Researcher: The target is an extradiol ring-cleavage dioxygenase LigAB LigA subunit domain-containing protein from Ktedonobacteria.

Target sequence: MSWKMINRILGLASVNQNFRQQLQRDPRATLEAYGFELTSEELEAICSYASLPFLQFCRRLMEDFGQDETIQ

Starting nanobody: QVKLEESGGGLVQAGGSLRLSCAASGRTDDIFSYGWFRQTPGKERELVAAIFLIIGLIHYADSVKGRFTISRDNAKSTVYLQMNSLKPEDTAVYYCAAVLSSDGREYWGPGTQVTVSS

Structure prediction before any mutation:
């Protein structure tokens, strides 16, 4: 997952309460509706921790994807 | 618009320390995150450390955890990377990046060379 994609997810979830609530309730539908282009593996990972408390969600996302090599 | 400029790179012996600085100027009030990246020839840039200002999250790559520290000075719009216990594998061009919350645009500095001799 790219640095730009990570910042879009975390940024929206931080400042947009509707996005955050929708993401926690129905992560797959929400990510699709907002136009995120994620692999099946990325979607499954995010879905698996989307219901966690928000800070823990952000930490998990960074642990899983923050060490990916690409900036693209 | 945001402009980023790195400084503090150079030549250092293994086991040594360096502190990189990233000075941000322009519309810095809207910055959501800063990241330090590094790149060696023939490889893609890799994330070294990130700080997310609104949520208060700091993240490090496993290869630098415990050795590097990201910090910032809010009054000067400056982000730092303190690099301790440097290894030859840390040799790279180090880039500062920032992302704005308002438009999601990412800005990159020109980079600073860090060379760690064995």
């Amino acid at each position: 997952m790219s640095w730009k994609m990570i910042n879009r997810i975390l940024g929206l979830a931080s400042v947009n309460q509707n996005f955050r609530q929708q993401l926690q309730r129905d992560p797959r539908a929400t990510l699709e509706a907002y136009g995120f282009e994620l692999t099946s593996e990325e979607l499954e990972a995010i879905c698996s921790y989307a219901s966690l408390p928000f800070l823990q969600f952000c930490r998990r996302l960074m642990e899983d994807f923050g060490q990916d090599e690409t900036i693209q | 618009q945001v402009k980023l400029e790195e400084s503090g790179g150079g030549l250092v012996q293994a086991g040594g320390s360096l502190r990189l600085s990233c000075a941000a100027s322009g519309r810095t009030d809207d910055i959501f995150s800063y990241g330090w990246f590094r790149q060696t020839p023939g490889k893609e840039r890799e994330l070294v450390a990130a700080i997310f200002l609104i949520i208060g999250l700091i993240h490090y790559a496993d290869s630098v955890k415990g050795r590097f520290t990201i910090s910032r000075d809010n009054a000067k719009s400056t982000v730092y990377l303190q690099m301790n216990s440097l290894k030859p594998e840390d040799t790279a061009v180090y880039y500062c990046a920032a992302v704005l919350s308002s438009d999601g645009r990412e800005y990159w500095g020109p980079g600073t060379q860090v060379t760690v001799s064995s």

How does this binder sit?

Modeller: All structures and binding effects here are computed, not measured. Numbering is sequential along each chain, with no antibody scheme.

The site is mostly helical. Binder S33, F37, L47, A50, F52 and V99 surround target W3, and binder S33 hydrogen-bonds to target N7. In CDR1, F32 lies against target L10 and G11, while CDR2 covers target F54, C58, R59 and M62. Binder E44 sits near the like-charged target E69.

Researcher: The first candidate is A50S, in CDR2, where the alanine touches target W3. Should it enhance or reduce affinity?

Modeller: It is expected to reduce affinity sharply. No reliable bound arrangement emerges. A polar hydroxyl may be unwelcome against the tryptophan ring.

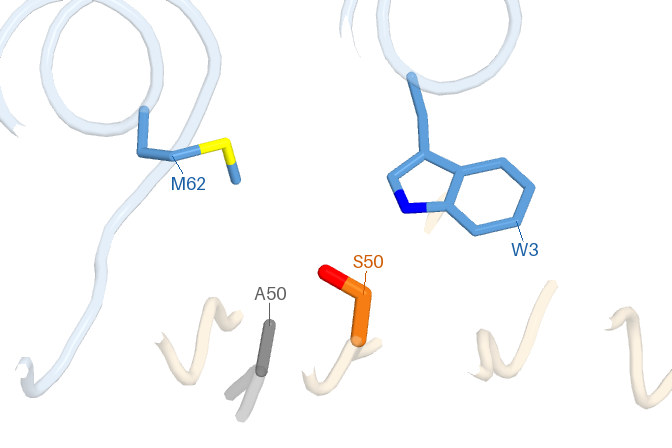
A50S beside target W3 and M62, with the old side chain gray, the new one orange and target residues blue. Dashes in these pictures mark polar contacts in a single prediction; the text goes by what most predictions agree on, which may be fewer bonds.

Researcher: D103N and G104Y change two CDR3 residues that lack steady target contacts. What is your verdict?

Modeller: Favourable; predicted binding goes up, and both enter the parent sequence, the best design so far. Binder Y104 lies against target N7, R8 and G11, while binder N103 has no lasting contact. Binder I55 gains target L10, and binder L57 loses target M62. The ring probably helps by covering helix surface that the target's glycine leaves open, though the two changes are not separated.

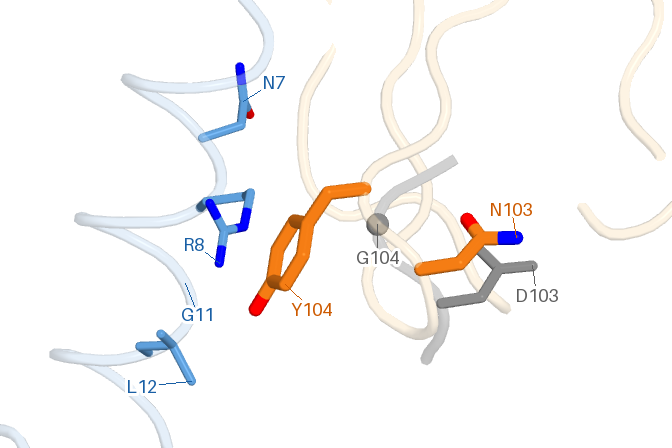
D103N and G104Y with target N7, R8, G11 and L12.

Researcher: In CDR2, F52 touches target W3, L10 and M62. Is binding worse or better with F52V?

Modeller: Far worse, the predictions say, with no convincing placement of the binder. Valine is probably too short to bridge those hydrophobic residues.

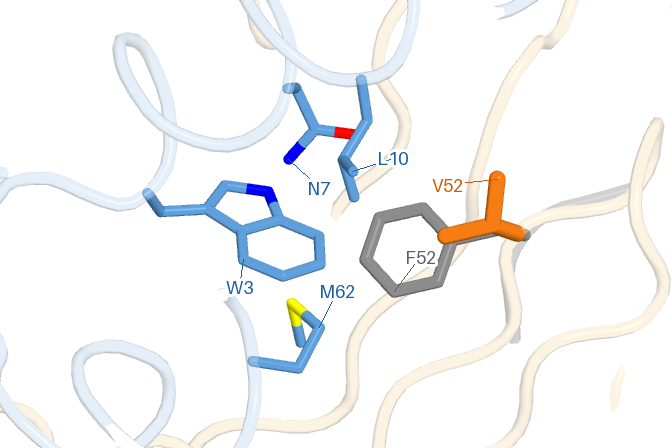
F52V with target W3, N7, L10 and M62.

Researcher: Binder Y104 rests on target N7, R8 and G11. What is the net effect of Y104W?

Modeller: Essentially none on predicted binding, so tyrosine stays. Tryptophan keeps target R8 and G11 but loses N7, while binder E106 gains target W3 and K4. These shifts may offset each other.

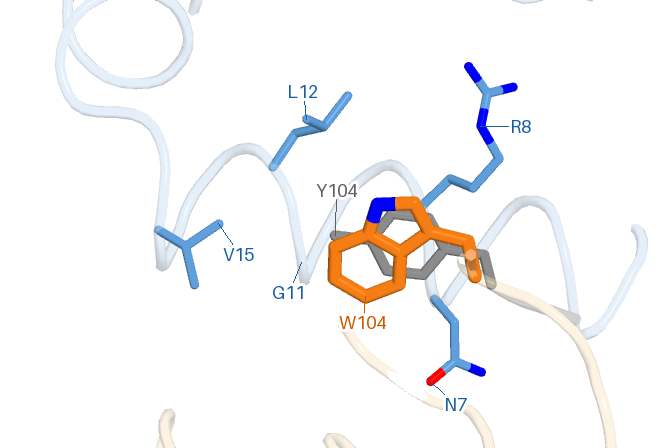
Y104W with target N7, R8, G11, L12 and V15.

Researcher: A50V, at the binder alanine against target W3, would impair recognition. True?

Modeller: True, modelled recognition is badly impaired. Valine only grazes target W3 and M62; binder L47 loses target W3, and binder I55 loses target L10. Since serine and valine both fare poorly, limited room is a likelier common cause than polarity.

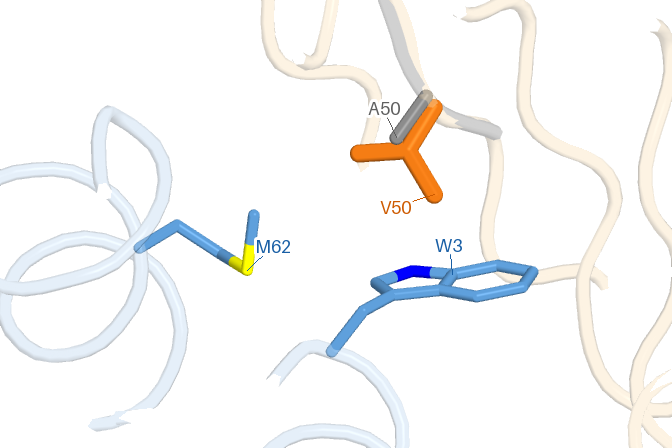
A50V with target W3 and M62.

Researcher: A97, at the base of CDR3, has no stable target contact. Is A97R affinity-enhancing or affinity-reducing?

Modeller: It is expected to be strongly reducing, and the binder's position becomes uncertain. Direct contacts do not explain this; a long, charged side chain might disturb the loop's footing.

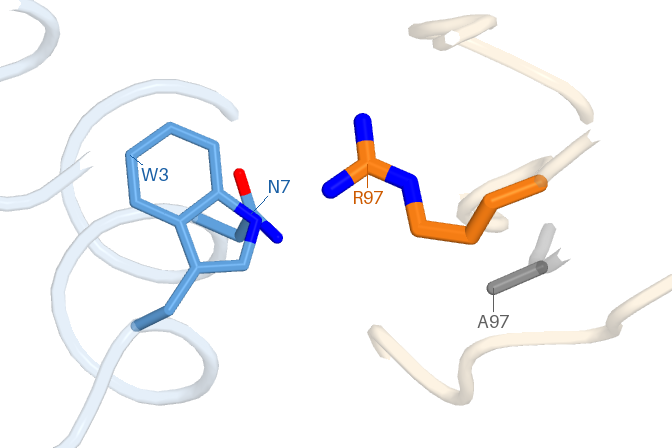
A97R with target W3 and N7.

Researcher: In CDR3, V99 touches target W3 and N7, and Y104 touches target N7, R8 and G11. How do you judge V99R with Y104W?

Modeller: Very unfavourable; predicted binding falls steeply. The arginine meets target K4 and N7, the tryptophan keeps only target G11, and binder I55 loses target L10. Y104W alone is about neutral, which implicates arginine, alone or in combination. Its bulk and charge may sit badly near the target lysine.

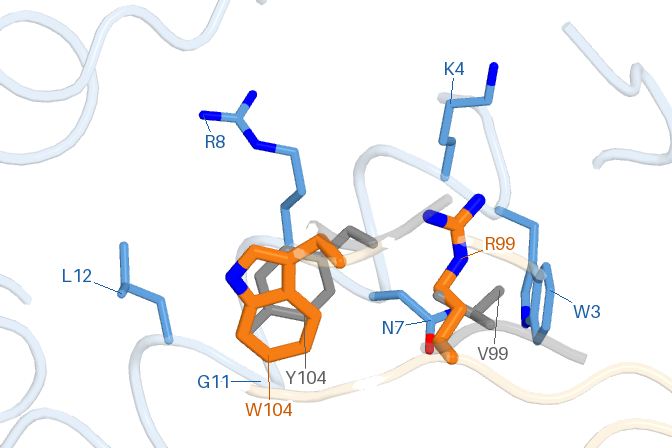
V99R and Y104W with target W3, K4, N7, R8 and G11.

Researcher: D29, in CDR1, makes no persistent contact with the target. Does D29S bind worse or better?

Modeller: Better, as modelled, so it joins the parent sequence. Serine makes no steady contact either. Binder I55 gains target S14, and binder E106 picks up target W3 as binder V99 loses it. Any benefit seems indirect, and the contacts leave its cause unclear.

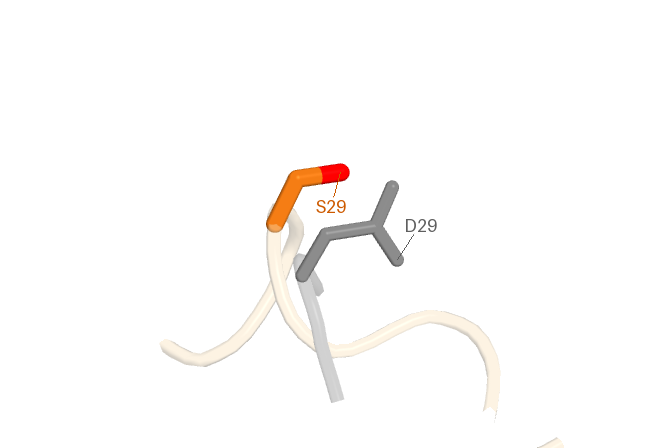
D29S, with no target residue near enough to draw.

Researcher: Binder H59, in CDR2, now touches target M62 and G66 and hydrogen-bonds to that glycine's backbone. What does H59F do overall?

Modeller: It gives a net gain in predicted binding and is carried forward. Phenylalanine gives up the hydrogen bond but keeps both neighbours and adds target Q67, which binder A61 and D62 also reach. A nonpolar ring beside the methionine plausibly outweighs the lost bond.

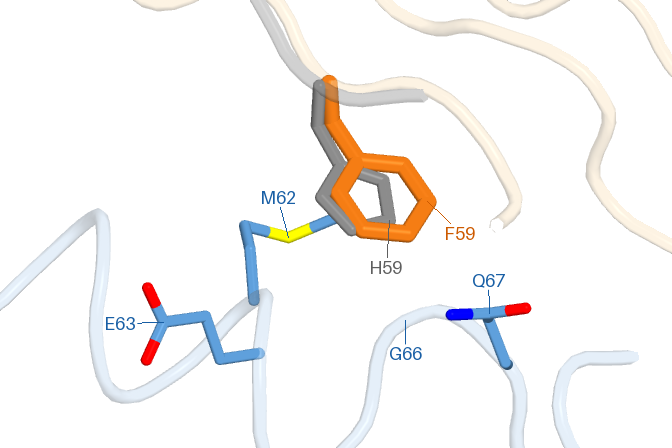
H59F with target M62, E63, G66 and Q67.

Researcher: In CDR1, S33 hydrogen-bonds to target N7, while binder F52 spans target W3, L10 and M62. Is it true that S33T with F52V would impair recognition?

Modeller: Yes, predicted recognition suffers severely, with no dependable complex. F52V alone is already very damaging, so the threonine's effect cannot be read here.

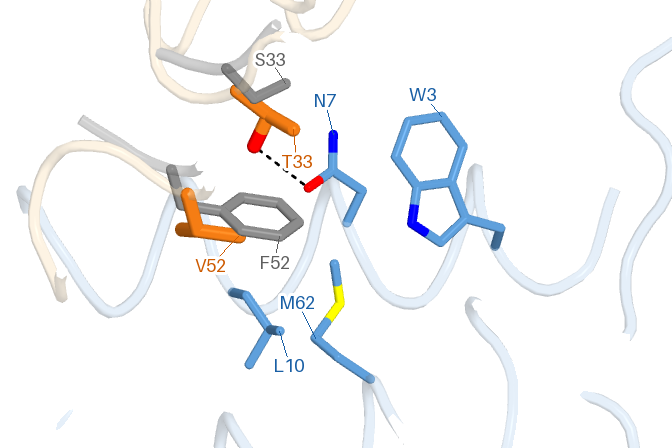
S33T and F52V with target W3, N7, L10 and M62.

Researcher: Binder V99 now touches just target N7. Would V99L raise or lower affinity?

Modeller: It is expected to lower it greatly, leaving no clear binding mode. Together with the arginine candidate, this suggests a space too tight for longer side chains, even hydrophobic ones.

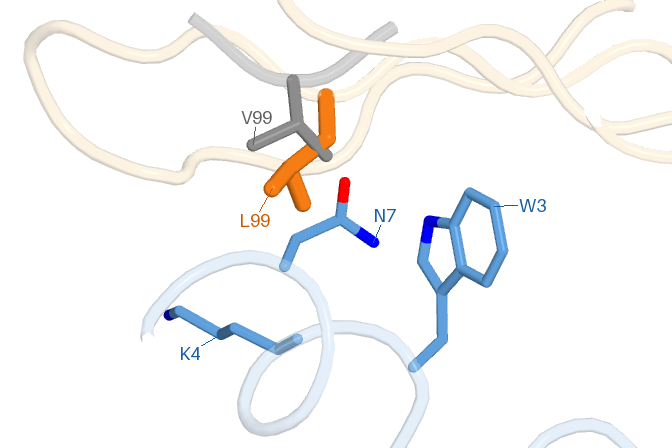
V99L with target W3, K4 and N7.

Researcher: Binder I55, in CDR2, sits against target L10, S14, F54 and C58. What verdict does I55L get?

Modeller: Unfavourable; computed binding goes down. Leucine keeps the same partners, but binder L57 loses target L55. Isoleucine's branching may seat this loop better.

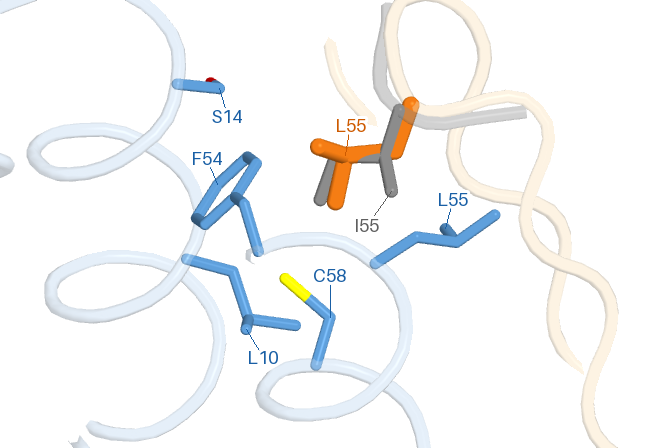
Binder I55L with target L10, S14, F54, L55 and C58.

Researcher: F52D replaces the binder ring lying on target W3, L10 and M62. Worse or better?

Modeller: Predicted binding is much worse, and no trustworthy arrangement appears. Burying a charge there is probably costly, and aspartate, like valine, lacks the ring's broad surface.

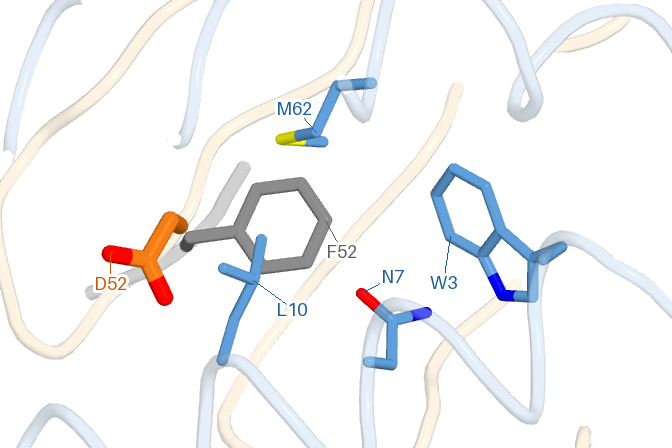
F52D with target W3, N7, L10 and M62.

Researcher: Binder Y104 now touches target N7, R8, G11 and L12, and its CDR3 neighbour E106 touches target W3 and K4. They hydrogen-bond to the backbones of target L12 and K4, respectively. What is the net effect of Y104W with E106M?

Modeller: A net loss in predicted binding. Tryptophan keeps target N7, R8 and G11, and methionine keeps only target W3. Both backbone bonds disappear, a plausible cause, although neither change is isolated in this parent sequence.

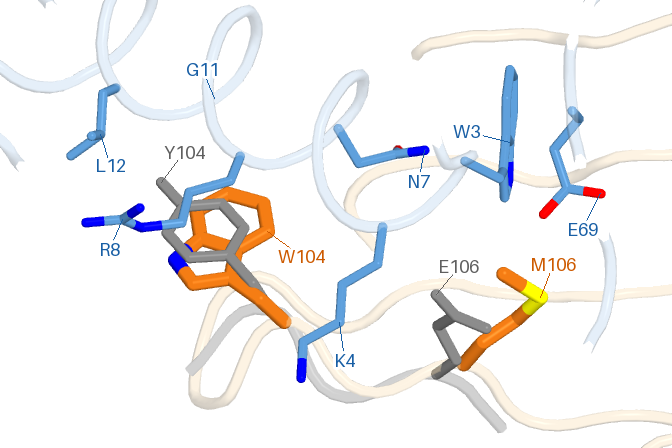
Y104W and E106M with target W3, K4, N7, R8, G11 and L12.

Researcher: In CDR2, L57 meets target L55, C58 and R59, and binder F59 meets target M62, G66 and Q67. L57V with F59Y would impair recognition. True?

Modeller: True, recognition is expected to weaken. Valine only brushes those partners. Tyrosine keeps target M62 and G66 and hydrogen-bonds to target Q67, but binder D62 loses its backbone bond to that glutamine, and binder I55 loses target L10. Valine's shorter reach may matter, though either change could contribute.

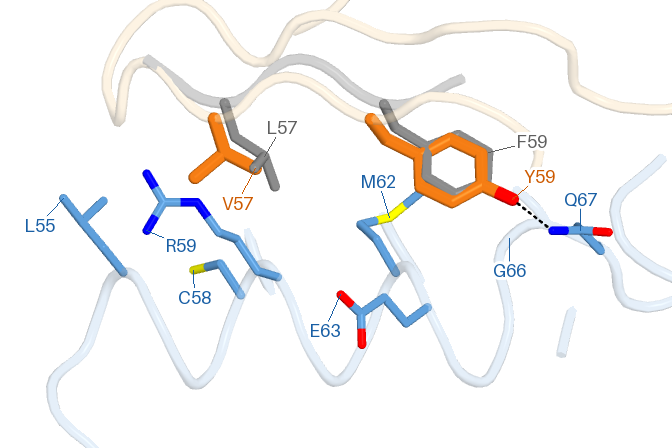
L57V and F59Y with target L55, C58, R59, M62, G66 and Q67.

Researcher: Binder F32 covers target N7, L10 and G11, and binder L57 covers target L55, C58 and R59. Should F32M with L57I enhance or reduce affinity?

Modeller: A large reduction is expected. Methionine loses target L10, and isoleucine loses target R59. Binder I55 and Y104 also lose target L10 and G11, respectively, despite gains elsewhere at target V15 and I71. Removing the ring may loosen packing along the helix, but the changes come together.

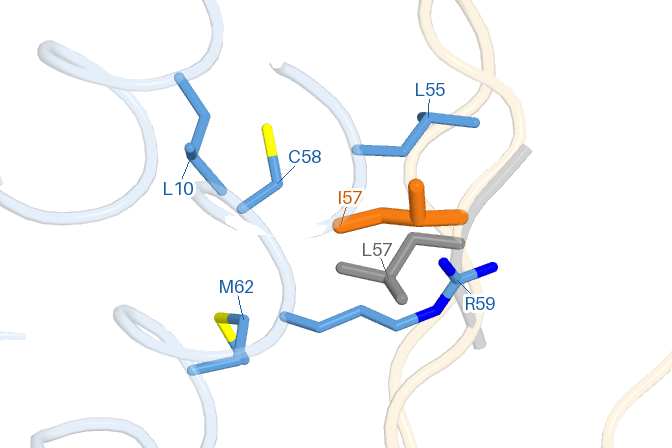
L57I with target L10, L55, C58, R59 and M62.

Researcher: L57I with Y104F changes that same leucine, on target L55, C58 and R59, and the tyrosine bonded to the backbone of target L12. Your verdict?

Modeller: Unfavourable; modelled binding drops. Both residues keep their packing partners, but phenylalanine cannot form the hydrogen bond. Binder L47, I55 and A61 lose target G66, L10 and Q67, respectively. The missing hydroxyl, the altered branching or both could be responsible.

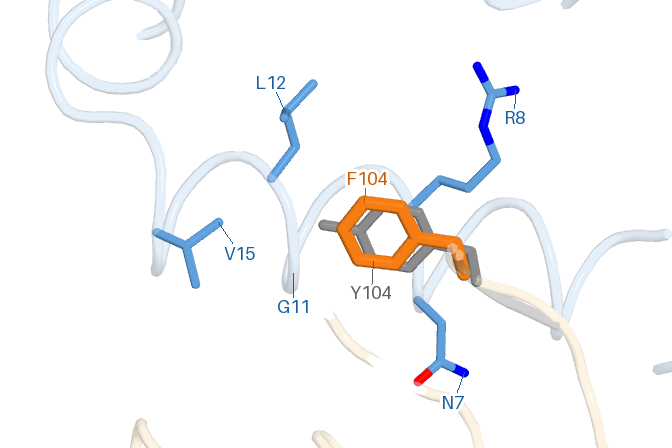
Y104F with target N7, R8, G11, L12 and V15.

Researcher: Which design comes out best?

Modeller: The one carrying D29S, H59F, D103N and G104Y. It is predicted to bind far better than the start, with a confidently modelled interface.

Final sequence: QVKLEESGGGLVQAGGSLRLSCAASGRTSDIFSYGWFRQTPGKERELVAAIFLIIGLIFYADSVKGRFTISRDNAKSTVYLQMNSLKPEDTAVYYCAAVLSSNYREYWGPGTQVTVSS

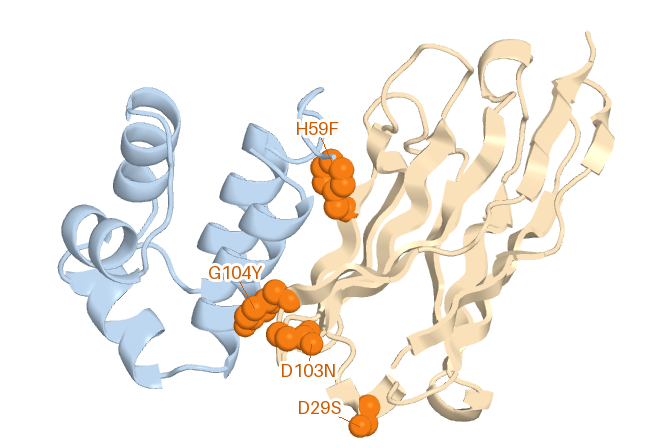
The final complex, with the target pale blue, the binder pale orange and side chains that differ from the start as orange spheres.

Researcher: What does this target want from a binder?

Modeller: The predictions favour a snug hydrophobic enclosure for target W3, built from binder F37, L47, a small A50 and an aromatic F52. Along that helix, the best design has binder F32 over target L10 and G11, binder S33 hydrogen-bonded to target N7, and a compact binder V99 beside it. Binder Y104 and E106 combine packing with hydrogen bonds to the target backbone.

Across target F54 to Q67, the predictions favour nonpolar side chains of particular shapes: binder I55, L57 and F59. The binder's framework adds hydrogen bonds, from D62 to target Q67 and from the R45 backbone to target Q72. Binder S29 is favoured without a direct contact, while the contribution of binder N103 is unresolved.

They argue against enlarging binder A50 or V99, removing the ring of binder F52, or putting arginine at binder position 97. Even conservative changes call for caution, since I55L keeps its own contacts and still lowers predicted binding.